Interviewer: What is the target, and where does the binder sit?

Designer: It is a bacterial cupin type-2 domain-containing protein. An 87-residue minibinder lays its first and third helices across aromatic-rich strands and neighboring loops. All structures and binding changes here are computed predictions for each variant, not measurements.

Interviewer: The target sequence is: MDYSTVKNDWQNRGFSCGIWTDSPGQVWADYVHDTDELIILLEGDIELSFQGKTFRPQVGEEVLIPAKESHTVRNVGNTTSRWYYGYKRG

The starting binder, our first baseline, is: NLPGETPEERERRIEDTTEAMVRTAFRLTRAIRVAKRAGDTRAMRRATRGSRRLTRAATRFLRENPDDDAETRLSIHLGDIARALAQ

What does the mutation Glu19Gln do?

Designer: Binder Glu19, in the first helix, rests against target Trp20 and hydrogen-bonds to Thr21. Glutamine is predicted to be tolerated, leaving the baseline unchanged. It keeps only the Trp20 contact, suggesting those hydrogen bonds contribute little here.

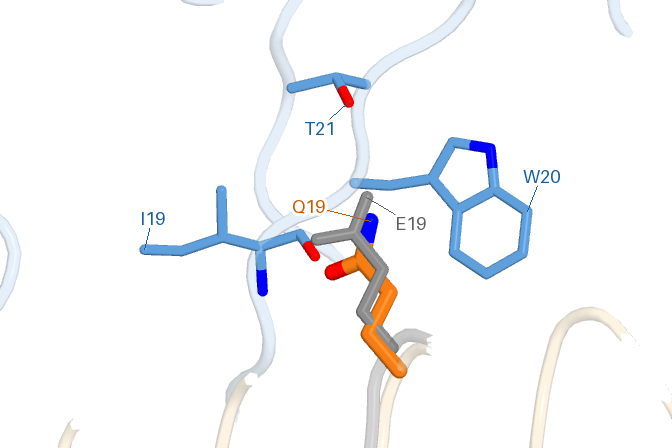
Glu19Gln is shown with the old side chain gray, the new one orange, and target Ile19, Trp20 and Thr21 blue. Each close-up shows one of several predicted models, with close polar atoms joined by dashes; only those that persist from model to model count as bonds in the text.

Interviewer: How about Glu15Met/Val22Met, in the same helix?

Designer: Glu15 touches target Ile19 and hydrogen-bonds to its backbone, while Val22 meets target Trp20. The pair underperforms in silico and is dropped. The methionines add contacts with target Tyr3 and Tyr85, respectively, but the backbone bond disappears. Extra nonpolar contact may not repay that loss.

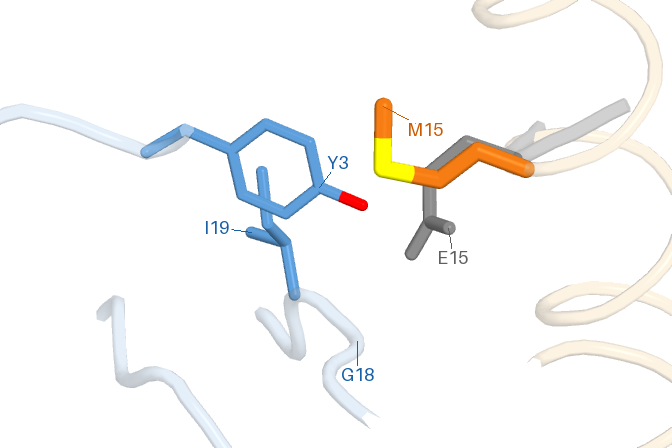
Glu15Met is shown beside target Tyr3, Gly18 and Ile19.

Interviewer: What happens with Phe26Tyr/Asp69Lys?

Designer: First-helix Phe26 nestles among target Trp20, Trp28 and Tyr31. Third-helix Asp69 forms salt bridges with target Lys7 and Arg89 and bonds to the Cys17 backbone. The pair is strongly disfavored by the calculation and discarded. No reliable binding arrangement emerges. Placing lysine between positive charges plausibly causes repulsion, though this round does not separate the mutations.

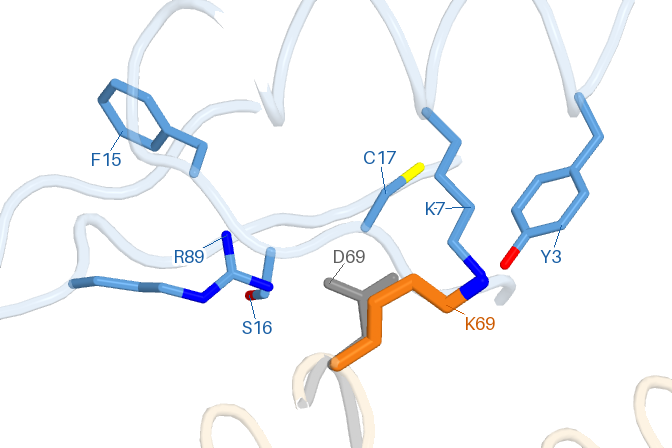
Asp69Lys is overlaid on the earlier design's pose, with target Tyr3, Lys7, Phe15, Ser16, Cys17 and Arg89.

Interviewer: And Arg73Lys, in the third helix?

Designer: Arg73 lies against target Cys17, Gly18, Tyr85 and Tyr87, hydrogen-bonding to Tyr85. The calculation finds little difference, so the baseline stays. Lysine keeps most of the packing and bonds to the Cys17 backbone instead, so one long, positive side chain apparently substitutes for another.

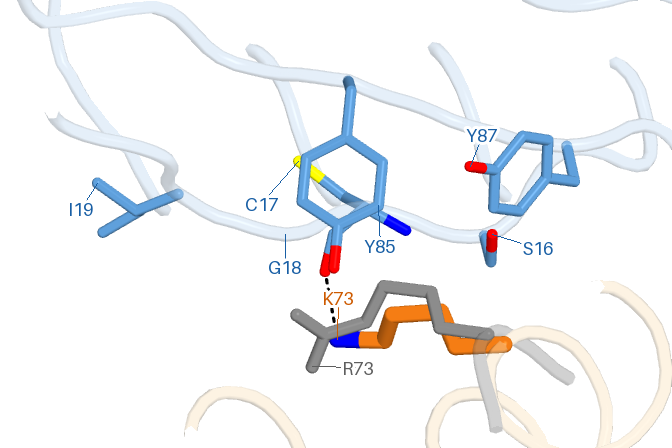
Arg73Lys is shown with target Ser16, Cys17, Gly18, Ile19, Tyr85 and Tyr87.

Interviewer: What does Glu15Asn/Ile76Val do?

Designer: Glu15 holds the target's Ile19 backbone, and third-helix Ile76 sits against target His33, Thr35 and Tyr87. This variant outperforms in silico and becomes the baseline. Both shorter side chains keep the same partners, so the contacts explain neither the gain nor which mutation supplies it.

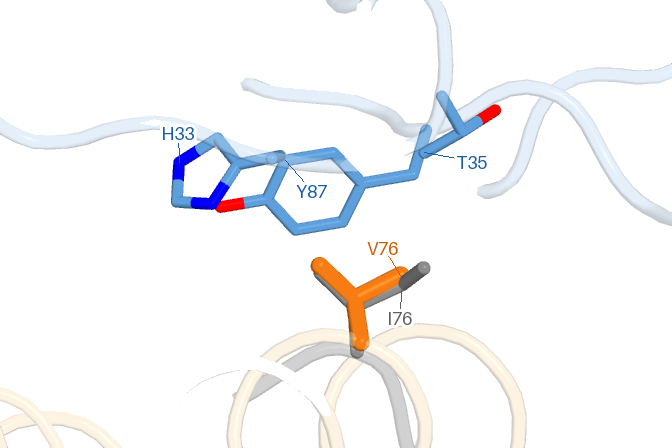
Ile76Val is shown against target His33, Thr35 and Tyr87.

Interviewer: How does Arg23Lys/Phe26Tyr fare?

Designer: First-helix Arg23 touches target Trp20, bonds to the Thr21 backbone and pairs with Asp22, while Phe26 occupies the aromatic cluster. The combination is predicted to be advantageous and is carried forward. Lys23 keeps those interactions and adds target Trp28, and Tyr26 gains packing and a hydrogen bond with target His33. Either could help. Tyrosine's acceptance here also points to Asp69Lys as the earlier problem.

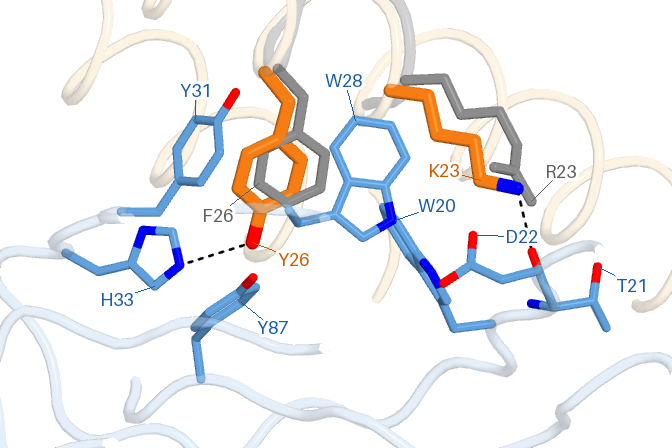
Arg23Lys/Phe26Tyr is shown with target Trp20, Thr21, Asp22, Trp28, Tyr31, His33 and Tyr87.

Interviewer: What about Glu11Gln/Lys23Met?

Designer: First-helix Glu11 hydrogen-bonds to target Tyr3 and pairs with Lys7, while Lys23 pairs with target Asp22. The change is predicted to be damaging and is not kept. Gln11 only grazes Lys7, and Met23 retains the tryptophan packing without the polar bonds. Losing both salt bridges is a likely cause.

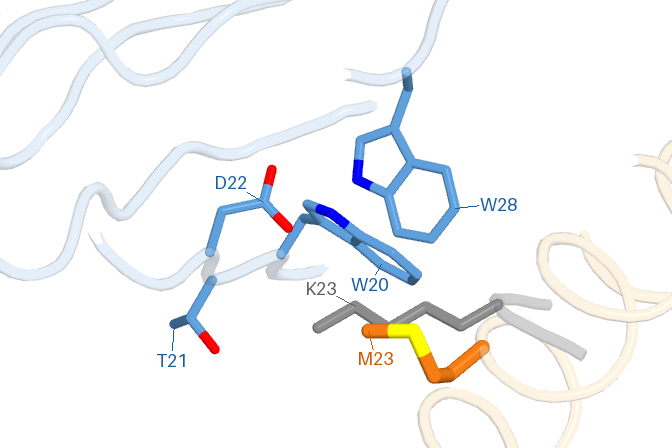
Lys23Met is shown beside target Trp20, Thr21, Asp22 and Trp28.

Interviewer: And Arg73Ala?

Designer: Arg73 currently contacts target Gly18, Tyr85 and Tyr87, with a hydrogen bond to Tyr85. Alanine is favored by the calculation and joins the baseline. It touches only Tyr87, while binder Asp69 gains packing against target Cys17. Perhaps burying a long, charged side chain here costs more than its contacts return, which would also fit lysine's lack of effect.

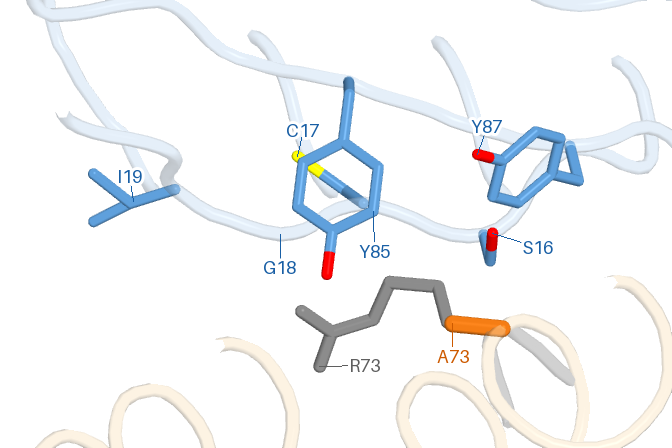
Arg73Ala is shown with target Ser16, Cys17, Gly18, Ile19, Tyr85 and Tyr87.

Interviewer: What comes of Arg27Phe/Arg33Lys, in the first helix?

Designer: Arg27 leans on target Trp28, and Arg33 bonds to the target's Asp30 backbone. The pair is neutral in silico, so both arginines stay. Phe27 still meets Trp28, while Lys33 scarcely reaches Asp30. A new salt bridge from binder Arg30 to Asp30 may compensate.

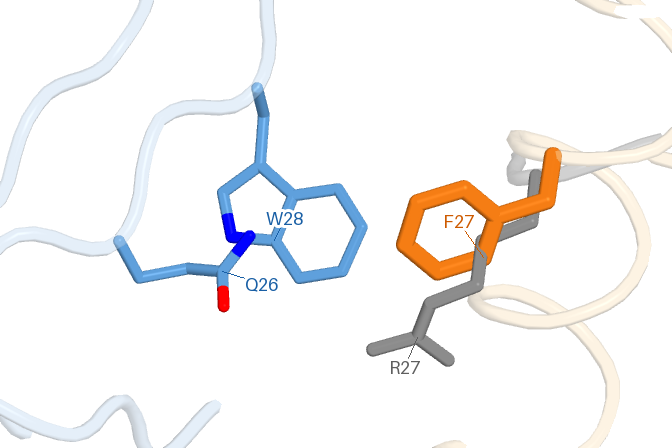
Arg27Phe is shown beside target Gln26 and Trp28.

Interviewer: How about Val22Ile?

Designer: Val22 contacts target Trp20. Isoleucine is predicted to be tolerated, without displacing the baseline. It also reaches target Tyr85, but binder Tyr26 loses its Trp20 contact, so the added bulk may simply redistribute packing.

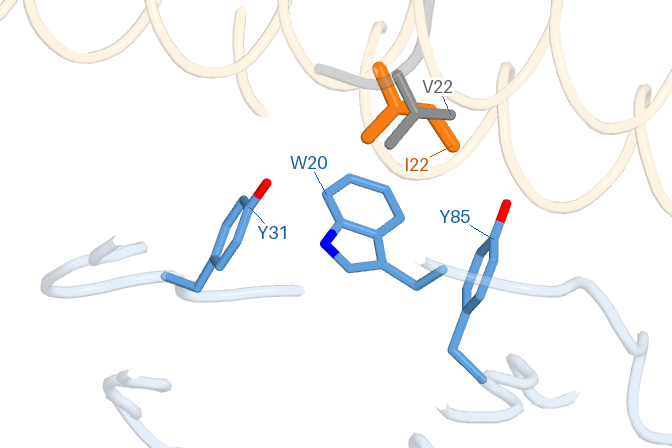
Val22Ile is shown among target Trp20, Tyr31 and Tyr85.

Interviewer: What does Glu19Asp/Asp80Ile do?

Designer: Glu19 hydrogen-bonds to target Thr21, and third-helix Asp80 to target His33. The variant underperforms in silico and is set aside. Asp19 bonds to target Tyr85 instead, and Ile80 lies against target Tyr31 and His33. That histidine loses its hydrogen bonds to both binder positions 26 and 80, a plausible cost, though the shorter Asp19 could also contribute.

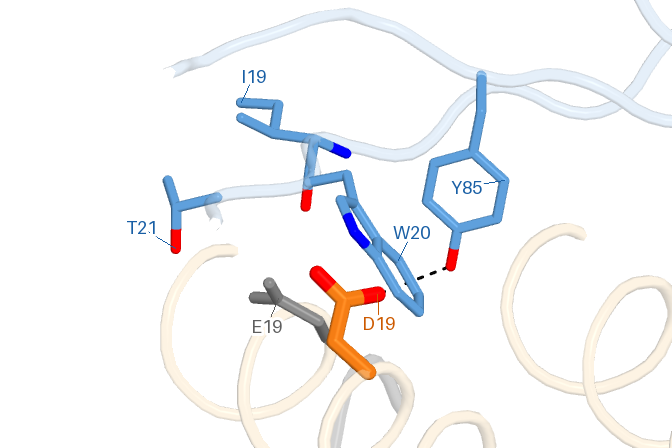
Glu19Asp is shown with target Ile19, Trp20, Thr21 and Tyr85.

Interviewer: And Arg30Leu/Asp68Trp?

Designer: First-helix Arg30 just brushes target Tyr31, as third-helix Asp68 does target Arg89. The predicted result is about level, and the baseline holds. Leu30 remains peripheral, while Trp68 covers target Phe15, Ser16 and Arg89. Arg89 switches its salt bridge from binder Asp69 to Glu71, suggesting an exchange of interactions with no net benefit.

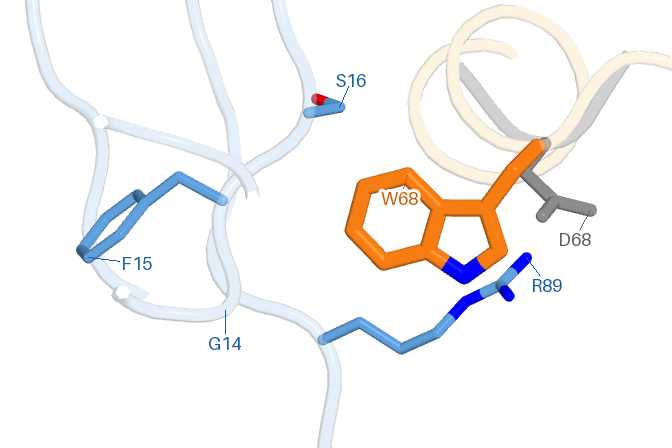
Asp68Trp is shown beside target Gly14, Phe15, Ser16 and Arg89.

Interviewer: How does Glu11Leu/Val76Gln compare?

Designer: Glu11 touches target Tyr3 and pairs with Lys7, and Val76 meets target His33, Thr35 and Tyr87. The pair is predicted to be tolerated but is not adopted. Leu11 keeps only Tyr3, while Gln76 hydrogen-bonds to Thr35. Either the salt bridge is dispensable or the new bond offsets its loss.

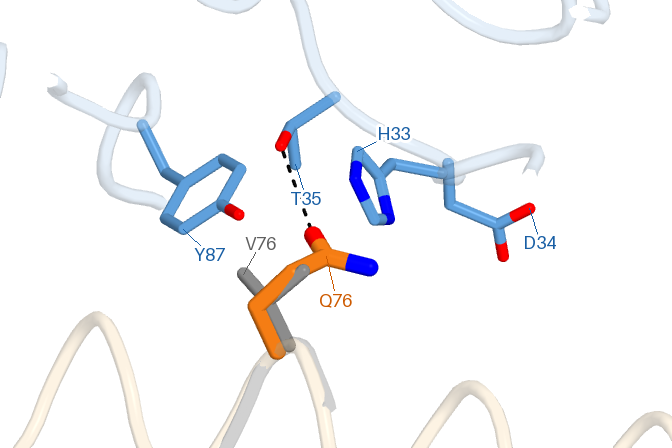
Val76Gln is shown with target His33, Asp34, Thr35 and Tyr87.

Interviewer: What about Thr18Val/Tyr26Phe?

Designer: First-helix Thr18 lies at the fringe of target Tyr85, and Tyr26 bonds to target His33 from within the aromatic cluster. The calculation rates this about equal, so the baseline remains. Val18 stays marginal, and Phe26 keeps the ring packing without the His33 bond. The ring probably matters more than its hydroxyl.

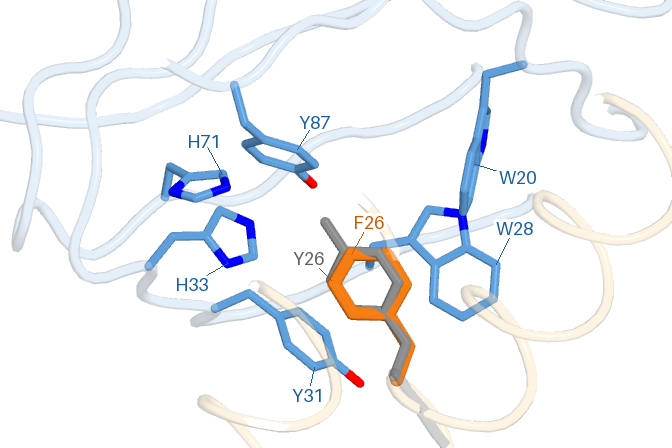
Tyr26Phe is shown among target Trp20, Trp28, Tyr31, His33, His71 and Tyr87.

Interviewer: And Arg27Tyr?

Designer: Arg27 rests on target Trp28. Tyrosine makes little difference in silico and is not retained. It preserves that contact and bonds to target Gln26, while binder Tyr26 loses its packing on target Trp20. As with phenylalanine, a ring here seems to serve no better than arginine.

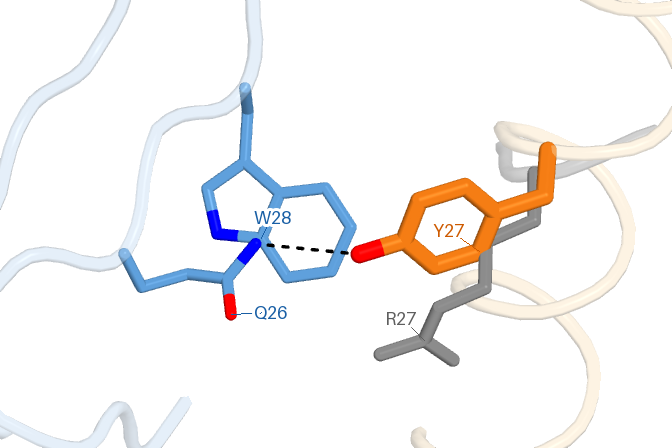
Arg27Tyr is shown beside target Gln26 and Trp28.

Interviewer: What happens with Asp68Tyr/Arg83Asn, in the third helix?

Designer: Asp68 hardly contacts target Arg89, while Arg83 bonds to the target's Val32 backbone and forms a salt bridge with Asp34. The mutations are predicted to be tolerated, with no change of baseline. Tyr68 lies against target Ser16 and Arg89, and Asn83 makes only a hydrogen bond to Asp34. Added packing may balance the lost charge pair.

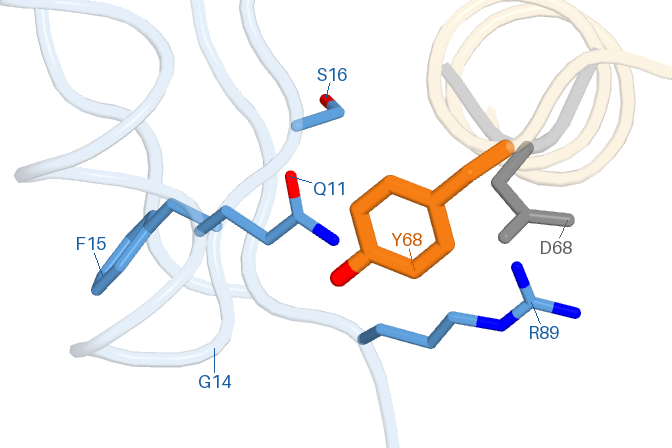
Asp68Tyr is shown with target Gln11, Gly14, Phe15, Ser16 and Arg89.

Interviewer: How about Ala73Gly?

Designer: Ala73 touches target Tyr87. Glycine is neutral in the calculation, so alanine stays. The Tyr87 contact nearly vanishes, which suggests that being small matters more here than making that contact.

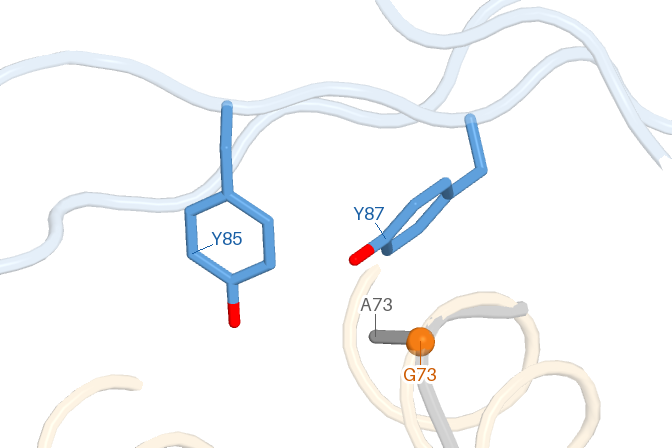
Ala73Gly is shown beside target Tyr85 and Tyr87.

Interviewer: Which design comes out best overall?

Designer: The one carrying Glu15Asn/Arg23Lys/Phe26Tyr/Arg73Ala/Ile76Val, which far outperforms the start in silico and has a confidently predicted interface. Its sequence is: NLPGETPEERERRINDTTEAMVKTAYRLTRAIRVAKRAGDTRAMRRATRGSRRLTRAATRFLRENPDDDAETALSVHLGDIARALAQ

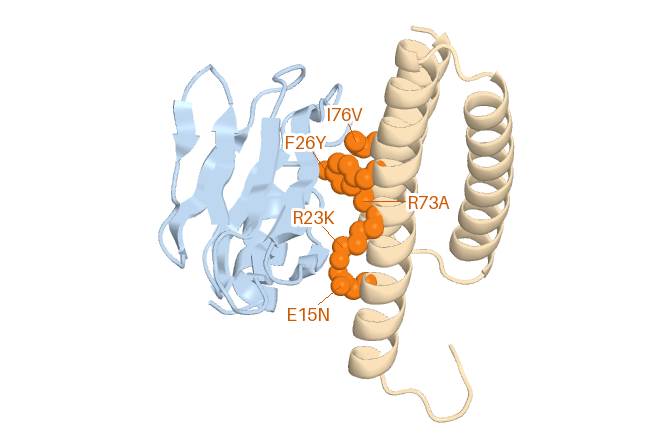
The final complex is shown with the target pale blue, the binder pale orange, and side chains that differ from the start as orange spheres.

Interviewer: So what does this target want from a binder?

Designer: On the first helix, the predictions favor an aromatic ring at position 26 among target Trp20, Trp28 and Tyr31, with valine or isoleucine at 22. They favor lysine at 23 facing target Asp22, and a polar side chain such as asparagine at 15 for the target's Ile19 backbone. Glutamate or glutamine suits 19.

On the third helix, they favor aspartate at 69 between target Lys7 and Arg89, valine at 76, and a hydrogen-bonding partner for target His33 at 80. These preferences come from paired mutations, so they are less certain than the preference for a small residue at 73, which a single mutation isolates.

The predictions argue against positive charge at 69, long charged side chains at 73, and combinations that trade the polar bonds at 15, 23 or 80 for nonpolar packing. Aromatic rings at 27 or 68 are accommodated, but the variants carrying them bring no predicted gain in binding.